Q: A binder for this target has to cover a groove between helices where greasy side chains sit among charged and polar ones, so it needs nonpolar surface and well-placed polar groups at once. The target is Armadillo repeat-containing protein 8, from Protostomia, possibly one domain of it: MAFQADLSVKIQIVDVIGTEQLFRLLSDPDPAVLIKTLGLIRNLLAGRTDIDHLMKIYGSQIMQAVVFILEGDHVVEIKEQTLCILTNVADGDEAKEFIMGNEDVLKKLMTYMLHTNVKLQIAATSCISNLVWNEQEGAYNRQAKLRDLGIQKLLQQLLSANDAVLFDKYPKDKMFYHE
The binder is a 67-residue minibinder, and it starts as: NRMMRVVASVFDVVPFLPPARAEATLELMRRISRRQRGAASPGQTEERRFFAGGIAKAERELDELAQ

Co-folded model of the target and the binder:
């Protein structure tokens, strides 16, 4: 009931802005436009039920915009916020398939996990951590696929590093299948 | 408060929209704000105050852009 009221308002917001207009802002050369528009999309994608519903409606356009920005030449803050959108998508139950079903996006995430900038590394690792989270349905198969791509080994290496920020947010017992 | 983060983000984006879209978006914000009018609770009163402030700020920014 509460989620339905919030979701209805979120859909009305996107409708009144216009989906074409919203996604056109993500091609604007002004980084102030990009960061504020990314912030709106990130905030819309909050709550697993809302994430799943919104991605069902707008997911193709969101993923296209995300890939475009990740491929482009942008400052760290813009890249980080774009990765935070993927992290939110990865928190959904059904929405995870927009990432898991796109090997190009998975390889881009791996590239950012290897990035020298710690903020980008943390943001990309957070997305992968949500994808492997073993308390959501399908975790075994997702972990197996990511293992085949070499991403699971990289996740283990990053979690073994002495980085308290990553450990505090993503406990190892929740990110690997144990059984 | 999660919806308040969404609304704050909407106000941030309004100045970048074409005038017709910006006006339609602000009208939606006014309509949402009006639904809070009957509320006696402090949280709902604060939400109404937040909407009014955001609308006023967005209107000023749009007026400046129209110059």
């Amino acid at each position: 009931m509460a989620f339905q009221a919030d979701l209805s308002v979120k859909i009305q917001i996107v409708d009144v802005i216009g989906t074409e207009q919203l996604f056109r802002l993500l091609s604007d050369p002004d980084p102030a436009v990009l960061i504020k528009t990314l912030g709106l999309i990130r905030n819309l994608l909050a709550g697993r039920t809302d994430i799943d519903h919104l991605m069902k409606i707008y997911g193709s356009q969101i993923m296209q915009a995300v890939v475009f920005i990740l491929e482009g030449d942008h400052v760290v803050e813009i890249k980080e916020q774009t990765l935070c959108i993927l992290t939110n998508v990865a928190d959904g139950d059904e929405a995870k398939e927009f990432i898991m079903g796109n090997e190009d996006v998975l390889k881009k995430l791996m590239t950012y996990m290897l990035h020298t900038n710690v903020k980008l590394q943390i943001a990309a690792t957070s997305c992968i951590s949500n994808l492997v989270w073993n308390e959501q349905e399908g975790a075994y198969n997702r972990q197996a696929k990511l293992r085949d791509l070499g991403i699971q080994k990289l996740l283990q290496q990053l979690l073994s590093a002495n980085d308290a920020v990553l450990f505090d947010k993503y406990p190892k017992d929740k990110m690997f299948y144990h059984e | 408060n999660r919806m308040m983060r969404v609304v704050a983000s909407v106000f941030d984006v309004v100045p970048f929209l074409p005038p017709a879209r910006a006006e339609a978006t602000l009208e939606l914000m006014r309509r949402i704000s009006r639904r809070q009018r009957g509320a006696a609770s402090p949280g709902q009163t604060e939400e109404r105050r937040f909407f009014a402030g955001g609308i006023a700020k967005a209107e000023r920014e749009l007026d400046e852009l129209a110059q």
How does the starting design meet that problem?

A: With two helices. On helix 1, V10, V13 and F16 cover the target's I13, L40, V33 and the carbon chain of K36, while D12 forms a salt bridge with K36 and S9 hydrogen-bonds to N43. The loop places L17 against I17 of the target. On helix 2, L28 and M29 meet I13, and R21 hydrogen-bonds to the backbone of V16 and I17. All of this is computed: the structures are models, and each outcome below is a model's score for the interface, not a laboratory measurement.

Q: Take R5E on helix 1 with L28D on helix 2. What happens?

A: This design ranks level with the current lead, which stays as it is. E5 keeps the hydrogen bond from its backbone to the target's N43, which may be why the side chain's change of charge costs little. L28 touches Q12, I13 and V16; D28 keeps only V16. The contacts don't show why losing that nonpolar surface is tolerated.

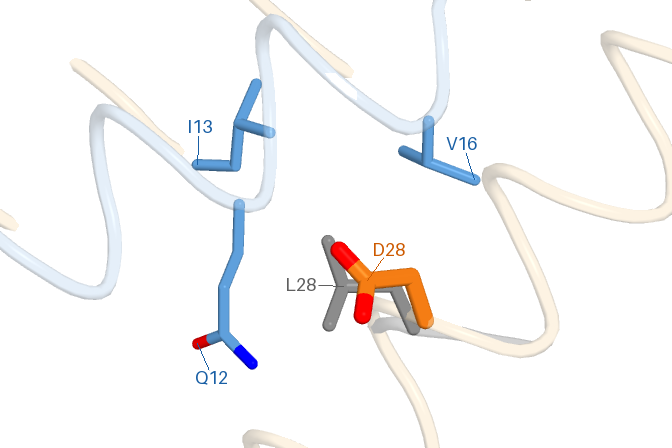
L28D, with the old side chain gray, the new one orange and target residues Q12, I13 and V16 blue. Dashes in these pictures mark polar contacts in a single prediction; only those that persist from model to model count as bonds in the text.

Q: And R5K with L17R, the second in the loop after helix 1?

A: The pair is computed to be highly unfavorable, so neither swap is kept. L17 rests on the target's I17, and R5 bonds to N43 through its backbone. For the new design the model finds no reliable placement, so no new contacts can be read. A charged side chain in place of leucine beside isoleucine is a plausible cause, but the pair doesn't separate the two swaps.

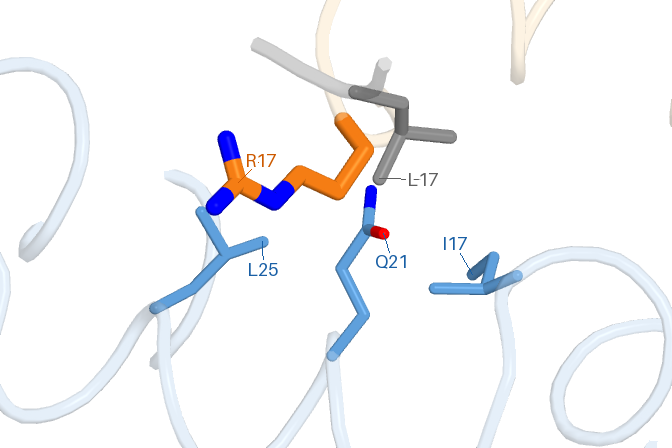
L17R, drawn with target residues I17, Q21 and L25.

Q: What about L17K together with M29I on helix 2?

A: It ranks far lower, and the current lead stands. L17 covers the target's I17 and M29 covers I13; again the model settles on no dependable pose. Lysine, like arginine, would put a charge where a nonpolar side chain sits, which probably hurts, though M29I could contribute.

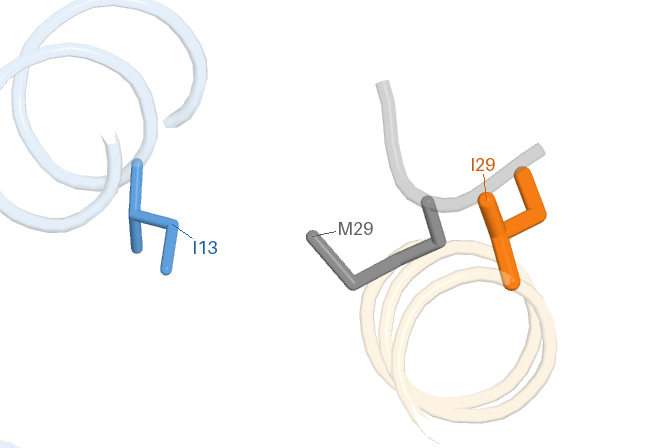
M29I, laid onto the earlier design's pose, with target residue I13.

Q: Consider L28F and R31Q, both on helix 2.

A: No real change in affinity is expected, and the lead is kept. F28 touches the same Q12, I13 and V16 as L28 does, presumably because both side chains are large and nonpolar. Residue 31 has no steady contact with the target as either arginine or glutamine.

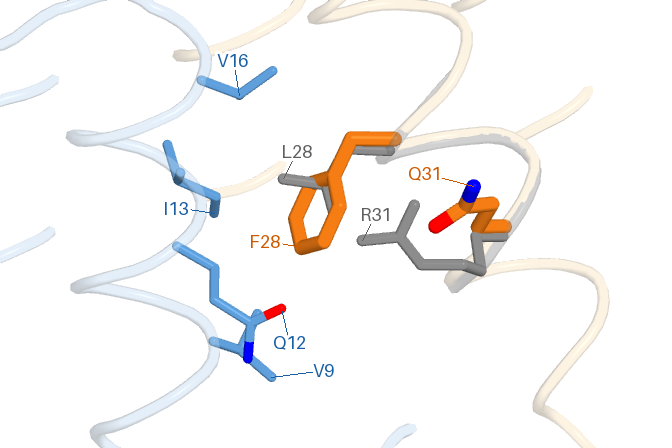
L28F and R31Q, with target residues V9, Q12, I13 and V16.

Q: Now V6S and V13E, both on helix 1?

A: The design is expected to reduce affinity severely, and it is dropped. V6 sits on the target's N43 and L44, V13 on K36 and L40. The model can't place the new version with confidence. Both swaps trade nonpolar surface for polarity, a likely problem beside the leucines, but which one matters more is unresolved.

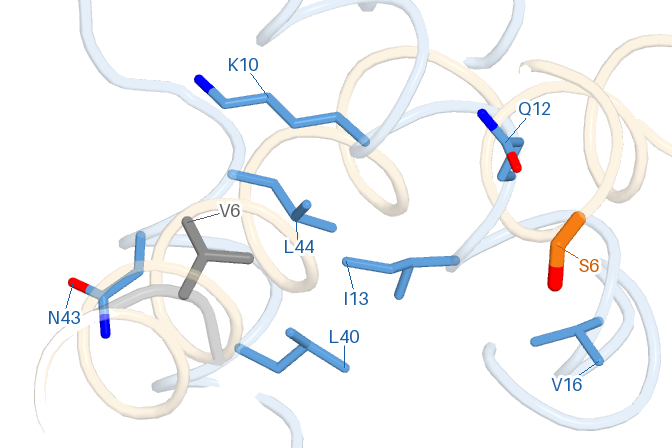
V6S, laid onto the earlier design's pose, near target residues L40, N43 and L44.

Q: V13S with F16A, one helical turn apart?

A: Far lower in rank, so the lead doesn't change. Here the contacts are visible: S13 only grazes K36 and L40, and A16 keeps V33 but loses A32 and K36. D12 also loses its salt bridge with K36. The simplest inference is that too much nonpolar surface goes at once; the share owed to each swap is unknown.

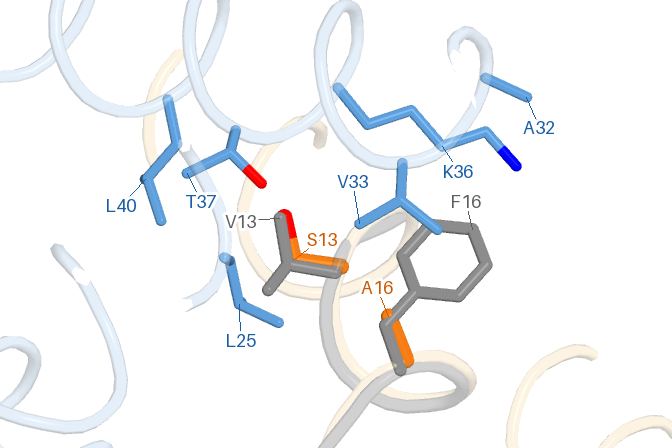
F16A and V13S, with target residues A32, V33, K36 and L40.

Q: R2S, near the start of helix 1, and R21K, on helix 2?

A: Together they are computed to be neutral, and the lead remains. S2 hardly reaches the target's A46, which R2 touches. K21 still hydrogen-bonds to the backbone of I17, though no longer to V16, and it adds contact with Q21. Lysine keeps arginine's positive charge and much of its length, which may explain the small effect.

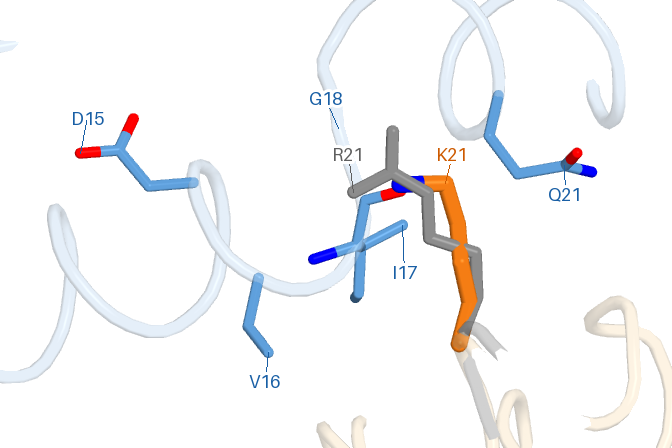
R21K, with target residues D15, V16, I17 and Q21.

Q: F16L and T25S?

A: This design holds level with the current lead without replacing it. L16 still covers V33 and K36, exchanging A32 for L25, so a sizeable nonpolar side chain seems to serve here. S25 makes only slight contact with V16 and I17, where T25 sits firmly on V16. D12 loses its salt bridge with K36, yet the ranking hardly moves.

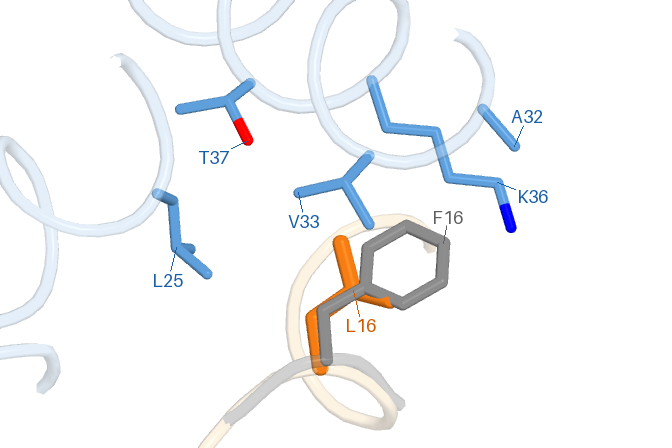
F16L, with target residues L25, A32, V33 and K36.

Q: M3Q on helix 1, with R21E on helix 2?

A: Predicted affinity is about unchanged, and neither swap is carried forward. M3 lies on D6, V9 and K10; Q3 instead meets F3, Q4 and A5, with a hydrogen bond to the backbone of A5. E21 gives up the hydrogen bonds R21 makes to the target's backbone but still touches I17 and gains Q21. New contacts may offset lost ones, as M4 and V7 also reach F3.

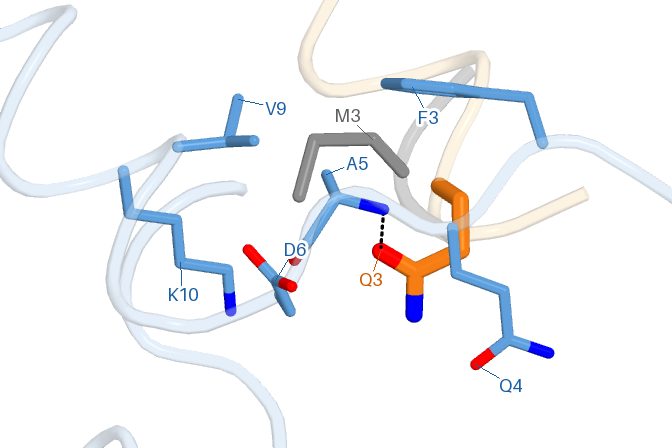
M3Q, with target residues F3, A5, D6, V9 and K10.

Q: R2E and M3I, neighbors on helix 1?

A: The pair ranks about even with the lead, which stays. E2 forms a salt bridge with K10 and still touches A46, but it also lies near the like charges of D6 and D50. That attraction and repulsion may roughly cancel. I3 keeps V9 and loses D6 and K10.

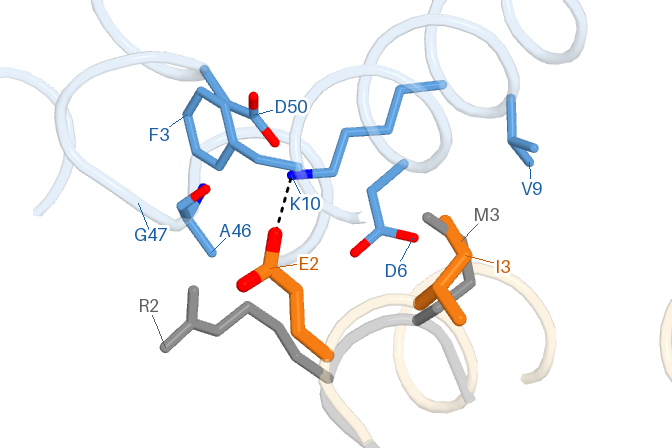
R2E and M3I, with target residues D6, V9, K10, A46 and D50.

Q: V13A with L17G?

A: Computed to be strongly unfavorable; the lead is retained. V13 covers K36 and L40, and L17 covers I17, but the model offers no trustworthy pose for the altered design. Neither swap adds charge. Both remove nonpolar bulk, so lost size alone may be enough to do harm, with the two contributions still tangled.

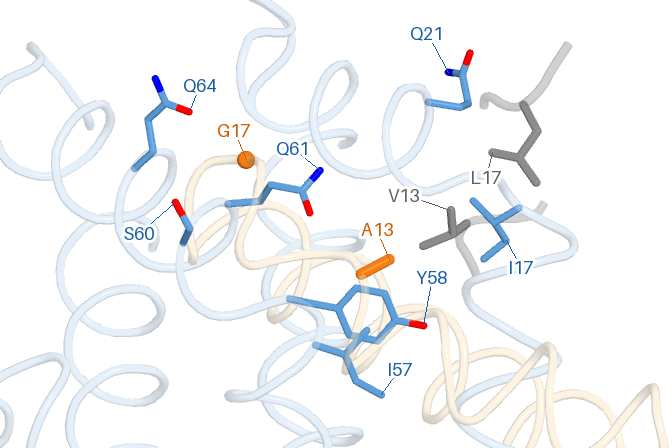
V13A and L17G, laid onto the earlier design's pose, with target residues I17 and Q21 among those drawn.

Q: F16Y and L28V?

A: The ranking barely shifts, and the lead is unchanged. Y16 keeps V33 and K36, loses A32 and adds a hydrogen bond to K36. V28 holds V16 but not Q12 or I13. Tyrosine keeps the aromatic ring, a likely reason position 16 accepts it. D12's salt bridge with K36 disappears here too.

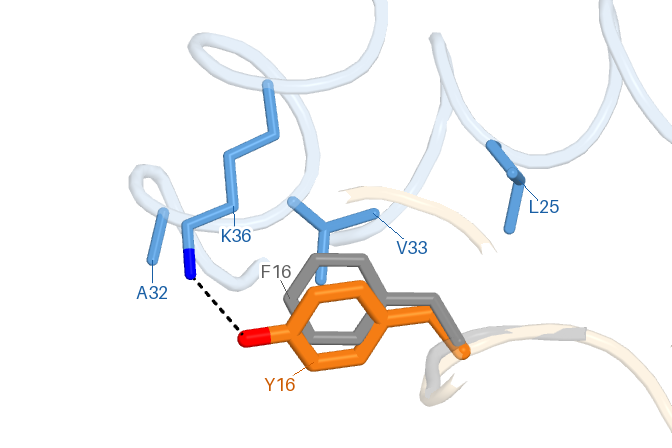
F16Y, with target residues L25, A32, V33 and K36.

Q: L17R again, this time with T25L on helix 2?

A: Predicted affinity falls sharply, and both swaps are discarded. In the lead, L17 touches I17 and T25 touches V16; no credible pose emerges for the new pair. The likeliest shared cause with the earlier L17R design is a charge replacing leucine, though the added bulk of L25 can't be ruled out.

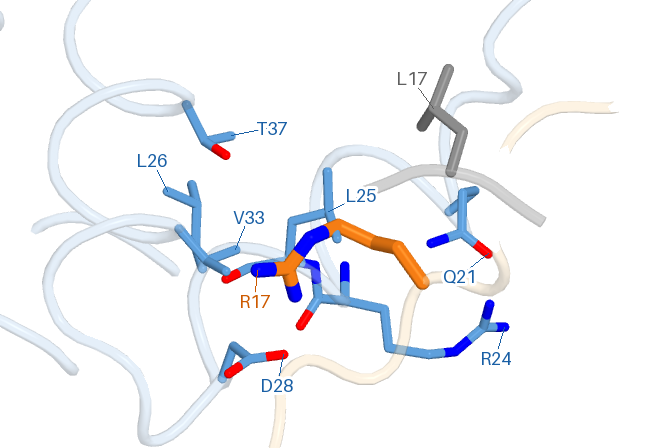
L17R, laid onto the earlier design's pose, with target residues Q21, L25 and V33 among those drawn.

Q: Q36R and G38A, toward the end of helix 2?

A: This design ranks higher and becomes the current lead, carrying both swaps. Q36 has no steady contact, whereas R36 forms a salt bridge with the target's D6. Pairing opposite charges is the probable source of the gain. Residue 38 touches nothing steadily before or after, but since the swaps come together, A38 can't be excluded as a contributor.

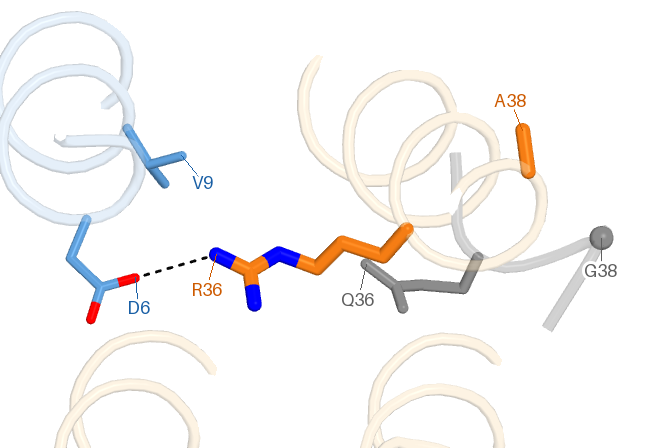
Q36R and G38A, with target residues D6 and V9.

Q: On that lead, R2Q on helix 1 and E59D on helix 3?

A: The pair is expected to enhance affinity, and both swaps are kept in a new current lead. R2 only brushes A46 and G47; Q2 settles on A46 and hydrogen-bonds to K10. An uncharged polar side chain probably suits K10 better than a second positive charge. D59, like E59, has no steady contact, so any part it plays is unexplained. I32 also gains I13, while M3 loses K10.

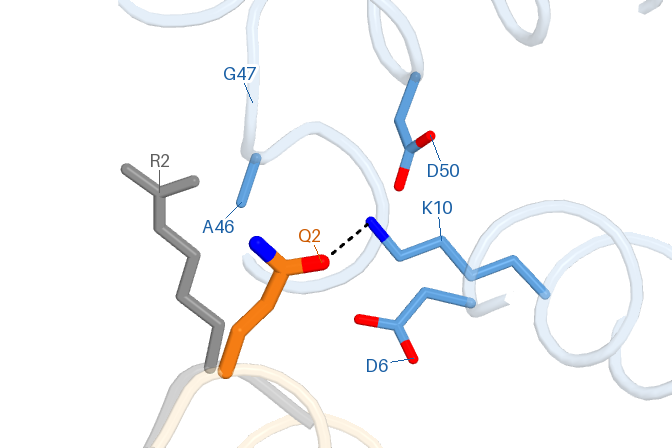
R2Q, with target residues D6, K10, A46, G47 and D50.

Q: R5T with I32F?

A: Roughly equal to the current lead, so not adopted. T5 touches N43 but lacks the backbone hydrogen bond that R5 makes. F32 stays on V9 and loses I13. It remains a large nonpolar side chain, which may limit the cost.

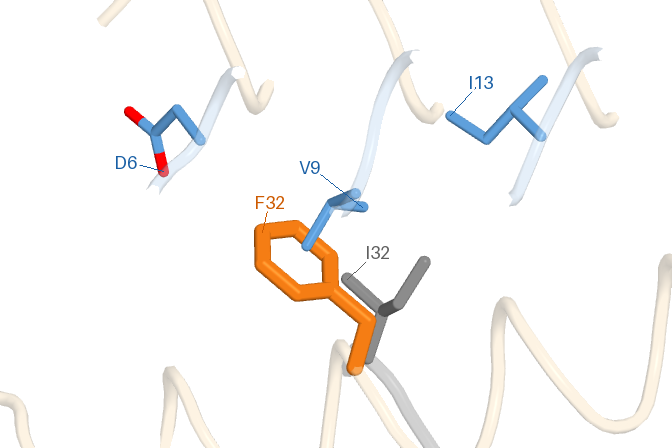
I32F, with target residues D6, V9 and I13.

Q: And M3H with R35T on helix 2?

A: It ranks lower, and the lead stays. H3 keeps D6 but loses V9, while T35 loses the hydrogen bond R35 makes to the target's Q4. Less nonpolar cover at V9 and one polar contact fewer both fit the decline; the design doesn't weigh them separately.

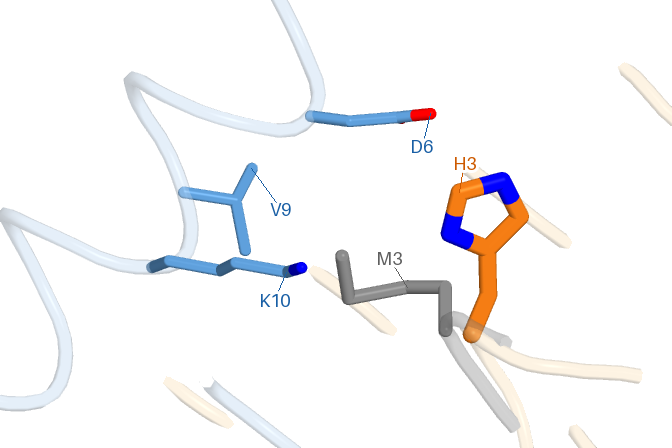
M3H, with target residues D6, V9 and K10.

Q: Which design is best overall, then?

A: The one carrying Q36R, G38A, R2Q and E59D, which ranks far higher than the start: NQMMRVVASVFDVVPFLPPARAEATLELMRRISRRRRAAASPGQTEERRFFAGGIAKADRELDELAQ
Its modelled interface keeps the original nonpolar core and adds Q2 to K10 and R36 to D6.

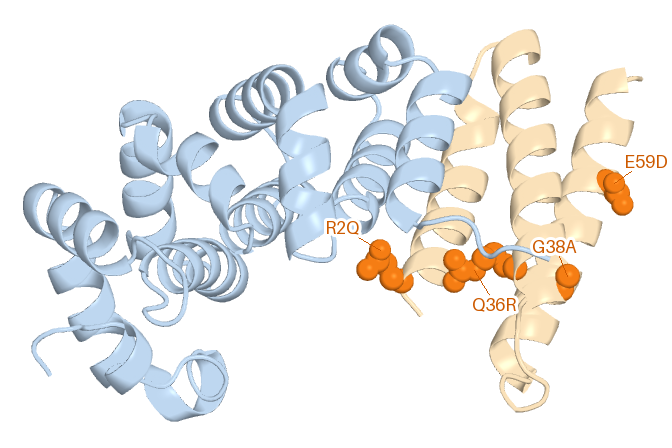
The whole final complex, target pale blue and binder pale orange, with side chains that differ from the start as orange spheres.

Q: What does this target want from a binder?

A: The predictions favor a nonpolar core at positions 13, 16 and 17. Keep leucine at 17, against I17: every design with arginine, lysine or glycine there falls far behind, though always alongside another swap. Keep valine at 13, over K36 and L40; glutamate, serine and alanine all appear in failing pairs. Position 16 accepts phenylalanine, leucine or tyrosine, so it wants size, and alanine is best avoided. V6 is worth keeping too, on thinner evidence.

Around that core, the predictions favor polar groups matched to the target's charges: arginine at 36 for D6, and glutamine at 2 for K10. Both come from paired swaps, so the credit is probable rather than proven. Retaining M3 and R35 also looks prudent, since changing both together lowers the rank.

Other places are forgiving. Position 28 tolerates phenylalanine, valine and even aspartate, position 21 accepts lysine or glutamate, and position 5 accepts glutamate or threonine. The D12 salt bridge with K36 vanishes in two designs that hold level, so it seems helpful at most. The main things to avoid are charge or lost bulk at 17, and polar or smaller side chains at 13.